The target was a DUF1990 domain-containing protein from Actinomycetota.

Target sequence: MLIDDFMPAFDVRERHHTLVLSSSDRAYEAARGIDLARSRAIRGLFAARGLPRLLRDRHRSPARSWTLDDLLGAGFVWLGEEPGREFVLGIVGTFWKPKGGIDRISPQDFVSYDHHGQAKGAWNFRVVPDGDERSFVTTETRVRVPDEASRRKFMLYWAAIGPFSGLIRKQALSLIKADAERA

Starting minibinder sequence: NDLKEIKKAAKKLLKLLVKGFNGGKSDIKELIELFESMYKILKKSGFGDEFLKAIKKVIKALKKINNGNKDDEEVYKIVLKVFASVFFPKFFFF

All structures and binding outcomes described here were predicted computationally, not measured.

## Candidate 1: Ile6

The binder bearing alanine in place of Ile6 was predicted to hold the target far less well than the starting design, the initial template. In the binder's first helix, Ile6 had rested against target Ala159 and Ala160. The candidate could not be placed reliably on the target, perhaps because alanine was too short to reach these small residues.

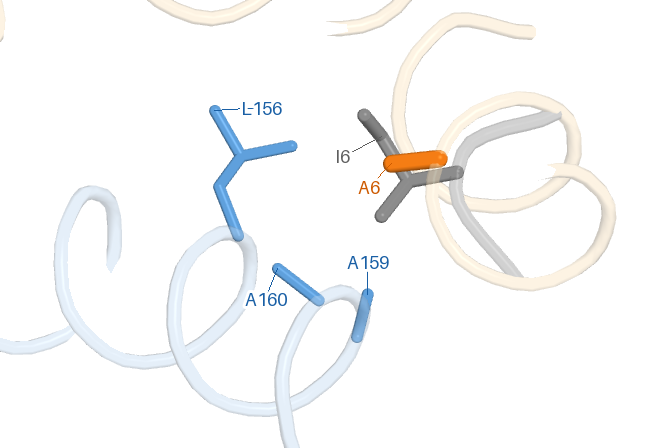
Alanine (orange) in place of Ile6 (gray), with target Leu156, Ala159 and Ala160 in blue. Only one of the repeated predictions is pictured each time, with dashes for its possible hydrogen bonds; some don't hold up in repeat predictions, and the text doesn't count them.

## Candidate 2: Leu80

According to the model, phenylalanine in place of Leu80 probably left recognition of the target intact. From the binder's fourth helix, leucine had contacted target Ala48, and the larger ring also reached Leu45. The added nonpolar contact brought no clear benefit, and Leu80 was retained.

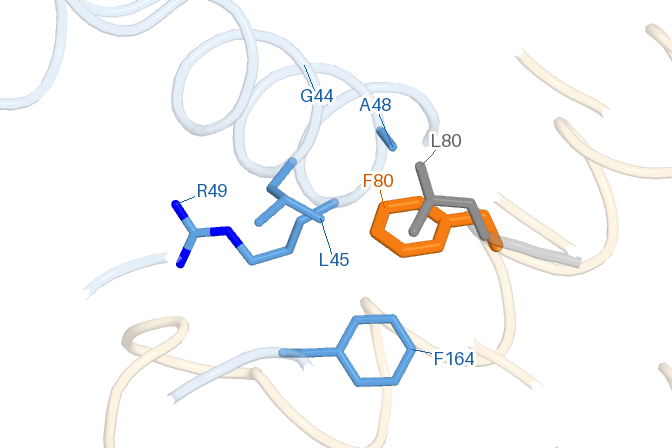
Phenylalanine in place of Leu80, near target Leu45, Ala48 and Arg49.

## Candidate 3: Leu3

With valine in place of Leu3, the design was predicted to be a stronger binder than the template. Both residues lay against target Met155 and Leu156 from the first helix, so the contacts did not explain the gain, although the more compact valine may have fitted better. This candidate became the template.

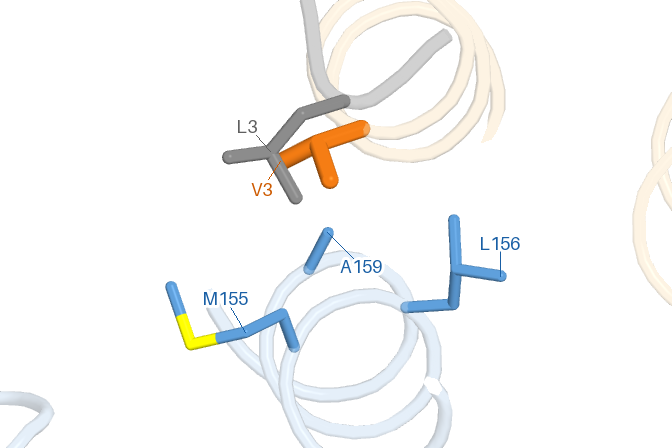
Valine in place of Leu3, near target Met155, Leu156 and Ala159.

## Candidate 4: Val3

Histidine in place of Val3 looked like a step backward in the prediction. Valine had packed against target Met155 and Leu156, whereas histidine only grazed these and Ala159. Binder Phe51 and Lys81 also lost contact with target Lys97 and Ala48, respectively. The polar ring probably suited this nonpolar patch poorly, and Val3 stayed.

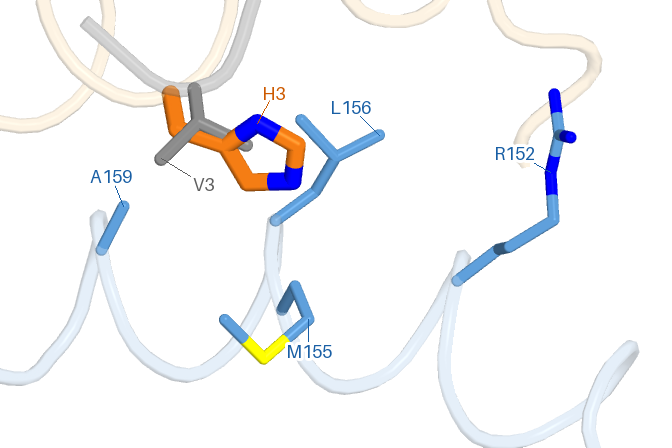
Histidine in place of Val3, near target Met155, Leu156 and Ala159.

## Candidate 5: Val86

The binder bearing tryptophan in place of Val86 was modelled as binding less well than the template. Valine, in the fourth helix, had only brushed target Pro98. Tryptophan packed against it, but binder Pro89 no longer did, while binder Phe51 and Lys81 lost target Tyr157 and Ala48, respectively. The bulky ring may have displaced its neighbours and was not adopted.

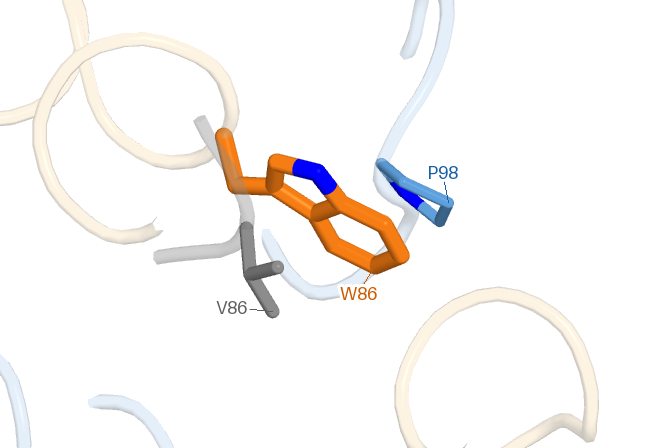
Tryptophan in place of Val86, beside target Pro98.

## Candidate 6: Gly48

In the model, aspartate in place of Gly48 probably enhanced recognition of the target. The loop glycine had made no stable target contact, whereas aspartate lightly touched target Lys97. Binder Lys81 lost its contact with target Ala48. Charge attraction or a less flexible loop could account for the gain, though so marginal a contact established neither. The substitution joined Val3 in the template.

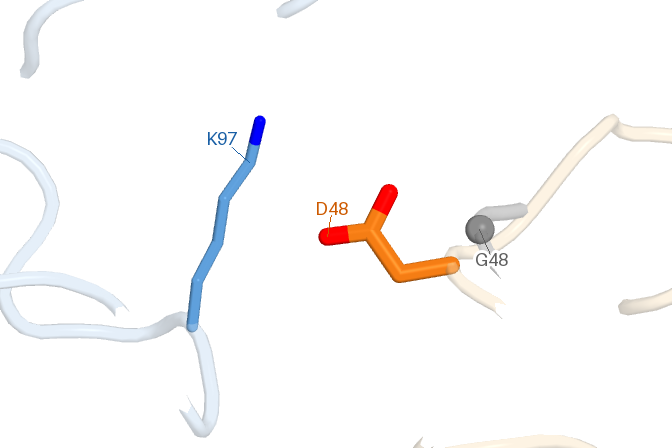
Aspartate in place of Gly48, beside target Lys97.

## Candidate 7: Leu14

Carrying valine in place of Leu14, the design was expected to be a weaker binder than the template. Either residue met target Pro163 and Phe164 from the first helix, leaving the loss unexplained by contacts. Valine's shorter reach or lower helix propensity may have mattered here, though it had been favoured at position 3. Leu14 was kept.

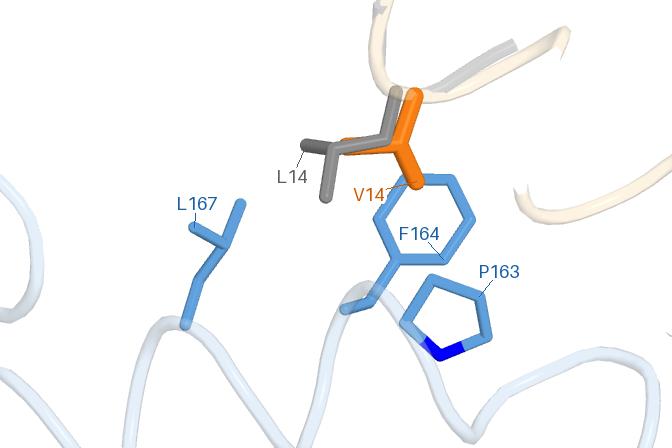
Valine in place of Leu14, near target Pro163, Phe164 and Leu167.

## Candidate 8: Phe94

Leucine in place of Phe94 appeared roughly neutral in the prediction. The binder's terminal phenylalanine had contacted target Phe76, Ile91, Phe95, Gly121, Thr141 and Val143, with a backbone hydrogen bond to Tyr157. Leucine lay against target Phe76, Trp123 and Thr141, with a backbone bond to Ser165 instead.

Binder Phe91 and Phe93 gained target Phe95 and Phe46, respectively, while binder Pro89 lost target Pro98. The tail seemed to compensate by repacking, and the template was unchanged.

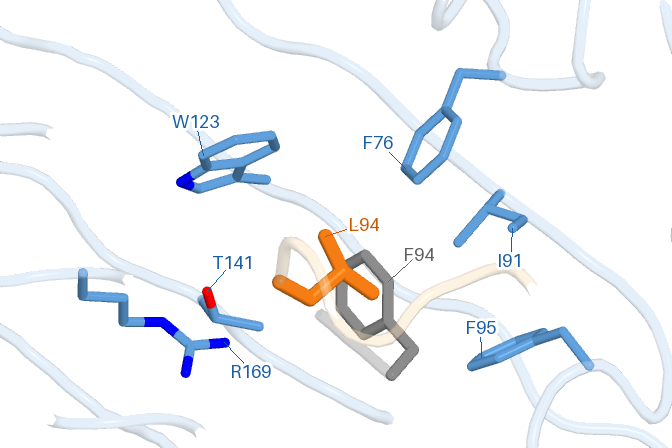
Leucine in place of Phe94, with the old binder overlaid on the new pose, near target Phe76, Trp123 and Thr141.

## Candidate 9: Phe51

The binder bearing methionine in place of Phe51 was predicted to attach less well than the template. From the third helix, phenylalanine had bridged target Pro98 and Tyr157, but methionine kept only Pro98. Binder Glu50 lost target Pro98, although binder Lys81 gained target Leu51. A flexible chain apparently could not replace the flat aromatic face, so Phe51 remained.

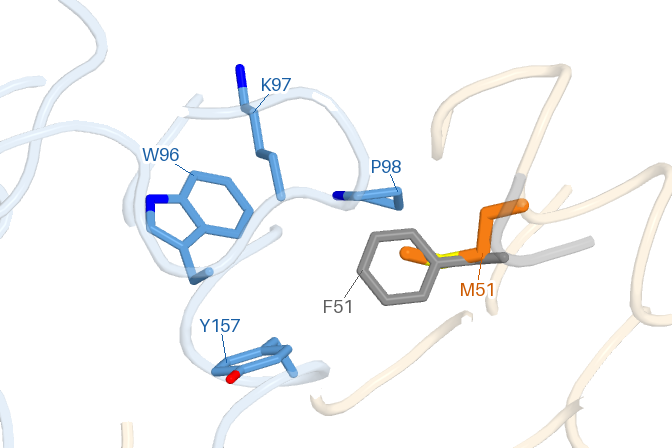
Methionine in place of Phe51, near target Trp96, Lys97, Pro98 and Tyr157.

## Candidate 10: Glu74

By the model's estimate, methionine in place of Glu74 probably preserved recognition. Neither residue at this fourth-helix position made lasting contact with the target, which may be why removing the charge mattered little. The template kept Glu74.

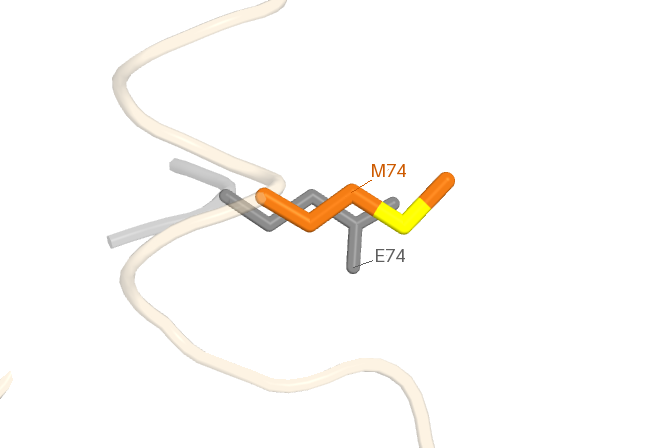
Methionine in place of Glu74, with no target residue close enough to show.

## Candidate 11: Leu42

With isoleucine in place of Leu42, the design was computed to be a weaker binder than the template. Leucine had reached target Leu156 from the second helix, whereas isoleucine made no consistent target contact. Binder Phe47 and Phe51 both lost target Tyr157. Branching nearer the backbone may have disturbed this hydrophobic cluster, and the substitution was dropped.

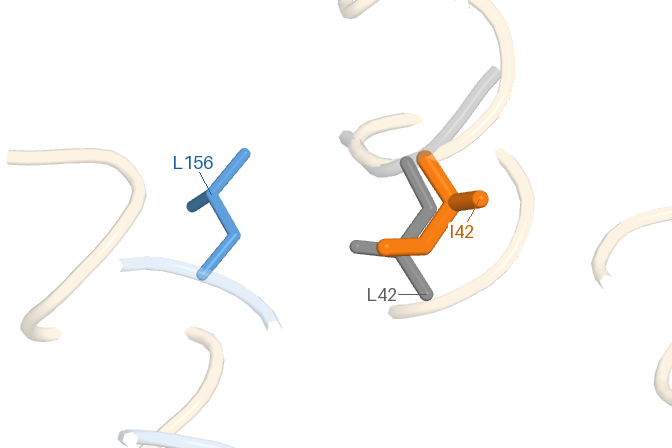
Isoleucine in place of Leu42, beside target Leu156.

## Candidate 12: Phe51

Serine in place of Phe51 was a predicted setback and was not retained. Serine only skimmed target Pro98 and lacked the ring's contact with Tyr157. Binder Phe47 and Glu50 lost target Tyr157 and Pro98, respectively, while binder Ile6 gained target Leu156 and binder Phe93 gained target Phe46. As with methionine, the result suggested that the ring supported packing across both Pro98 and Tyr157.

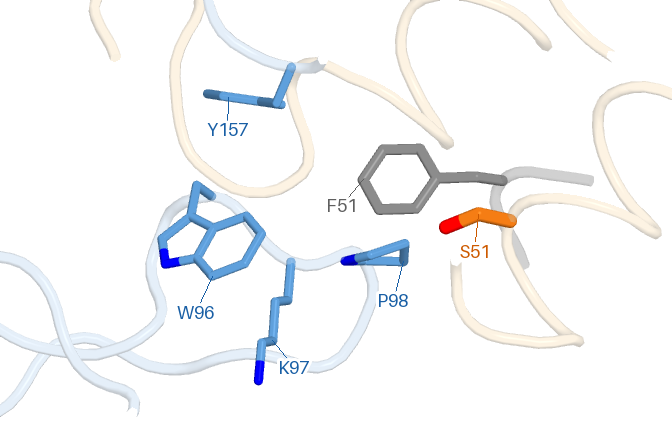
Serine in place of Phe51, near target Trp96, Lys97, Pro98 and Tyr157.

## Candidate 13: Ile6

The binder bearing valine in place of Ile6 was predicted to bind about as well as the template. Valine preserved the contacts with target Ala159 and Ala160, and binder Phe94 gained target Trp123. Set against the earlier alanine result, this suggested that modest shortening was tolerated if a branched hydrophobic group remained. Ile6 was kept.

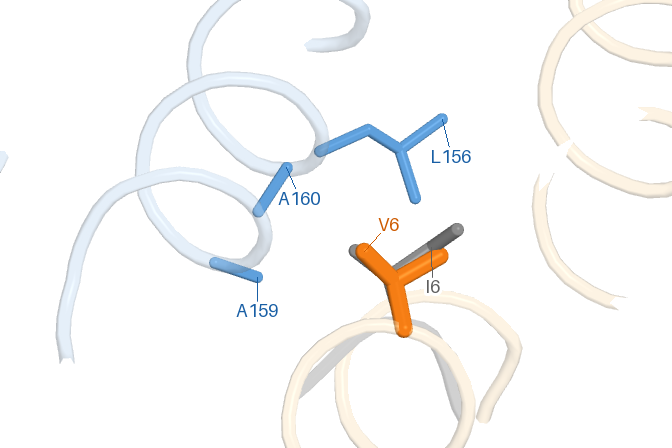
Valine in place of Ile6, near target Leu156, Ala159 and Ala160.

## Candidate 14: Val79

According to the model, isoleucine in place of Val79 probably left recognition unaffected. This fourth-helix position had no persistent target contact with either residue, so the extra carbon presumably added nothing to the interface. The template was unchanged.

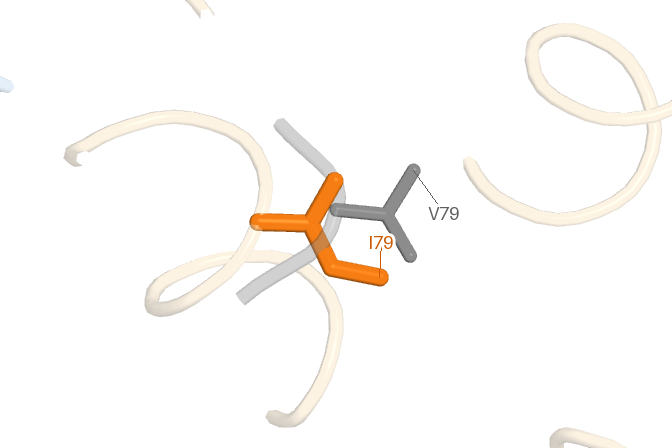
Isoleucine in place of Val79, with no target residue near enough to draw.

## Candidate 15: Asp2

Carrying isoleucine in place of Asp2, the design was predicted to be a far weaker binder than the template. Both residues only grazed target Leu156. Binder Val3 lost target Met155 and binder Ile41 lost target Leu156, while binder Ile6 and Phe94 gained target Leu156 and Trp123, respectively. These shifts did not readily explain so large a drop. Aspartate often stabilises the start of a helix, so its removal may have unsettled the first helix. Asp2 stayed.

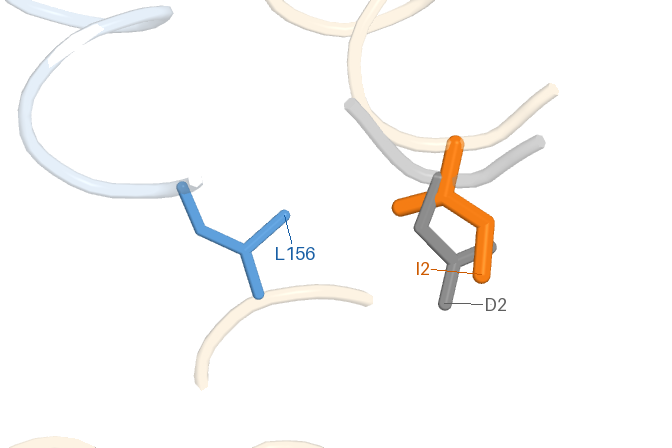
Isoleucine in place of Asp2, beside target Leu156.

## Candidate 16: Phe93

Asparagine in place of Phe93 made little predicted difference. In the binder's tail, phenylalanine had packed against target Leu36, Trp123, Ile168 and Arg169, with a backbone hydrogen bond to Arg169. Asparagine merely brushed target Arg53 and Arg64. Binder Phe92 also lost target Leu45 and Ile168, and binder Pro89 lost target Pro98.

New interactions may have offset these losses: binder Ala84 formed a backbone hydrogen bond to target Arg49, and binder Val86 and Phe88 reached target Pro98 and Phe46, respectively. Phe93 was retained.

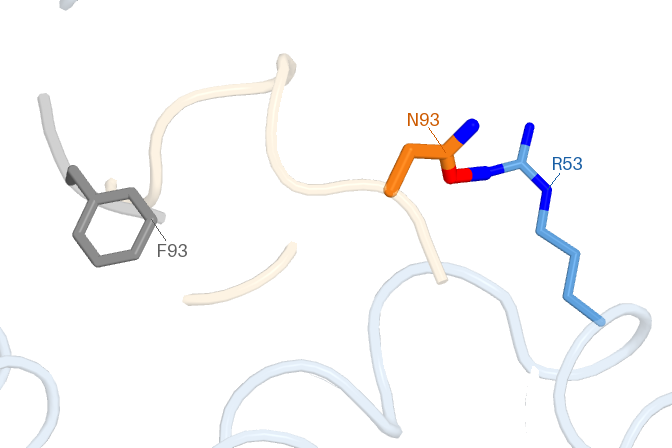
Asparagine in place of Phe93, with the old binder overlaid on the new pose, near target Arg53.

## Candidate 17: Ala84

The binder bearing leucine in place of Ala84 was expected to hold the target about as well as the template. From the fourth helix, alanine had contacted target Ala48 and Arg49, whereas leucine met Arg49 and Phe164. The longer side chain apparently traded one nonpolar contact for another and was not carried forward.

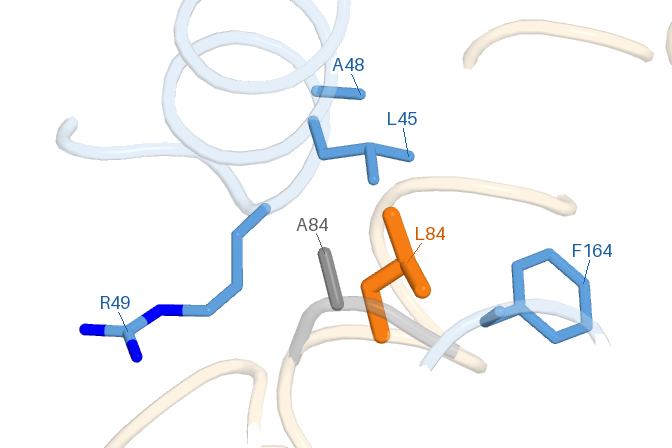
Leucine in place of Ala84, near target Ala48, Arg49 and Phe164.

## Final design and target preferences

The best design carried valine in place of Leu3 and aspartate in place of Gly48, and was predicted to bind far better than the starting design.

Final sequence: NDVKEIKKAAKKLLKLLVKGFNGGKSDIKELIELFESMYKILKKSGFDDEFLKAIKKVIKALKKINNGNKDDEEVYKIVLKVFASVFFPKFFFF

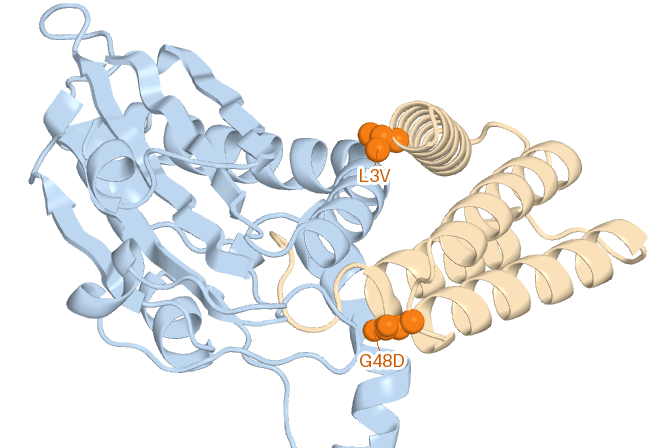
The final complex, with the target pale blue, the binder pale orange and the side chains of binder Val3 and Asp48 as orange spheres.

The predictions favoured closely fitted aliphatic side chains along the target's helical surface from Met155 to Phe164: valine at binder position 3, isoleucine or valine at 6, and leucine at 14 and 42. They also favoured phenylalanine at 51, spanning target Pro98 and Tyr157, and aspartate at the peripheral positions 2 and 48. The binder's phenylalanine-rich tail covered a broad hydrophobic surface, yet tolerated asparagine at 93 or leucine at 94, apparently by rearranging.

Added bulk at binder positions 79, 80 and 84 offered no predicted advantage. The predictions argued most strongly against alanine at 6 and isoleucine at 2, and also against histidine at 3, valine at 14, isoleucine at 42, tryptophan at 86 and loss of the aromatic ring at 51.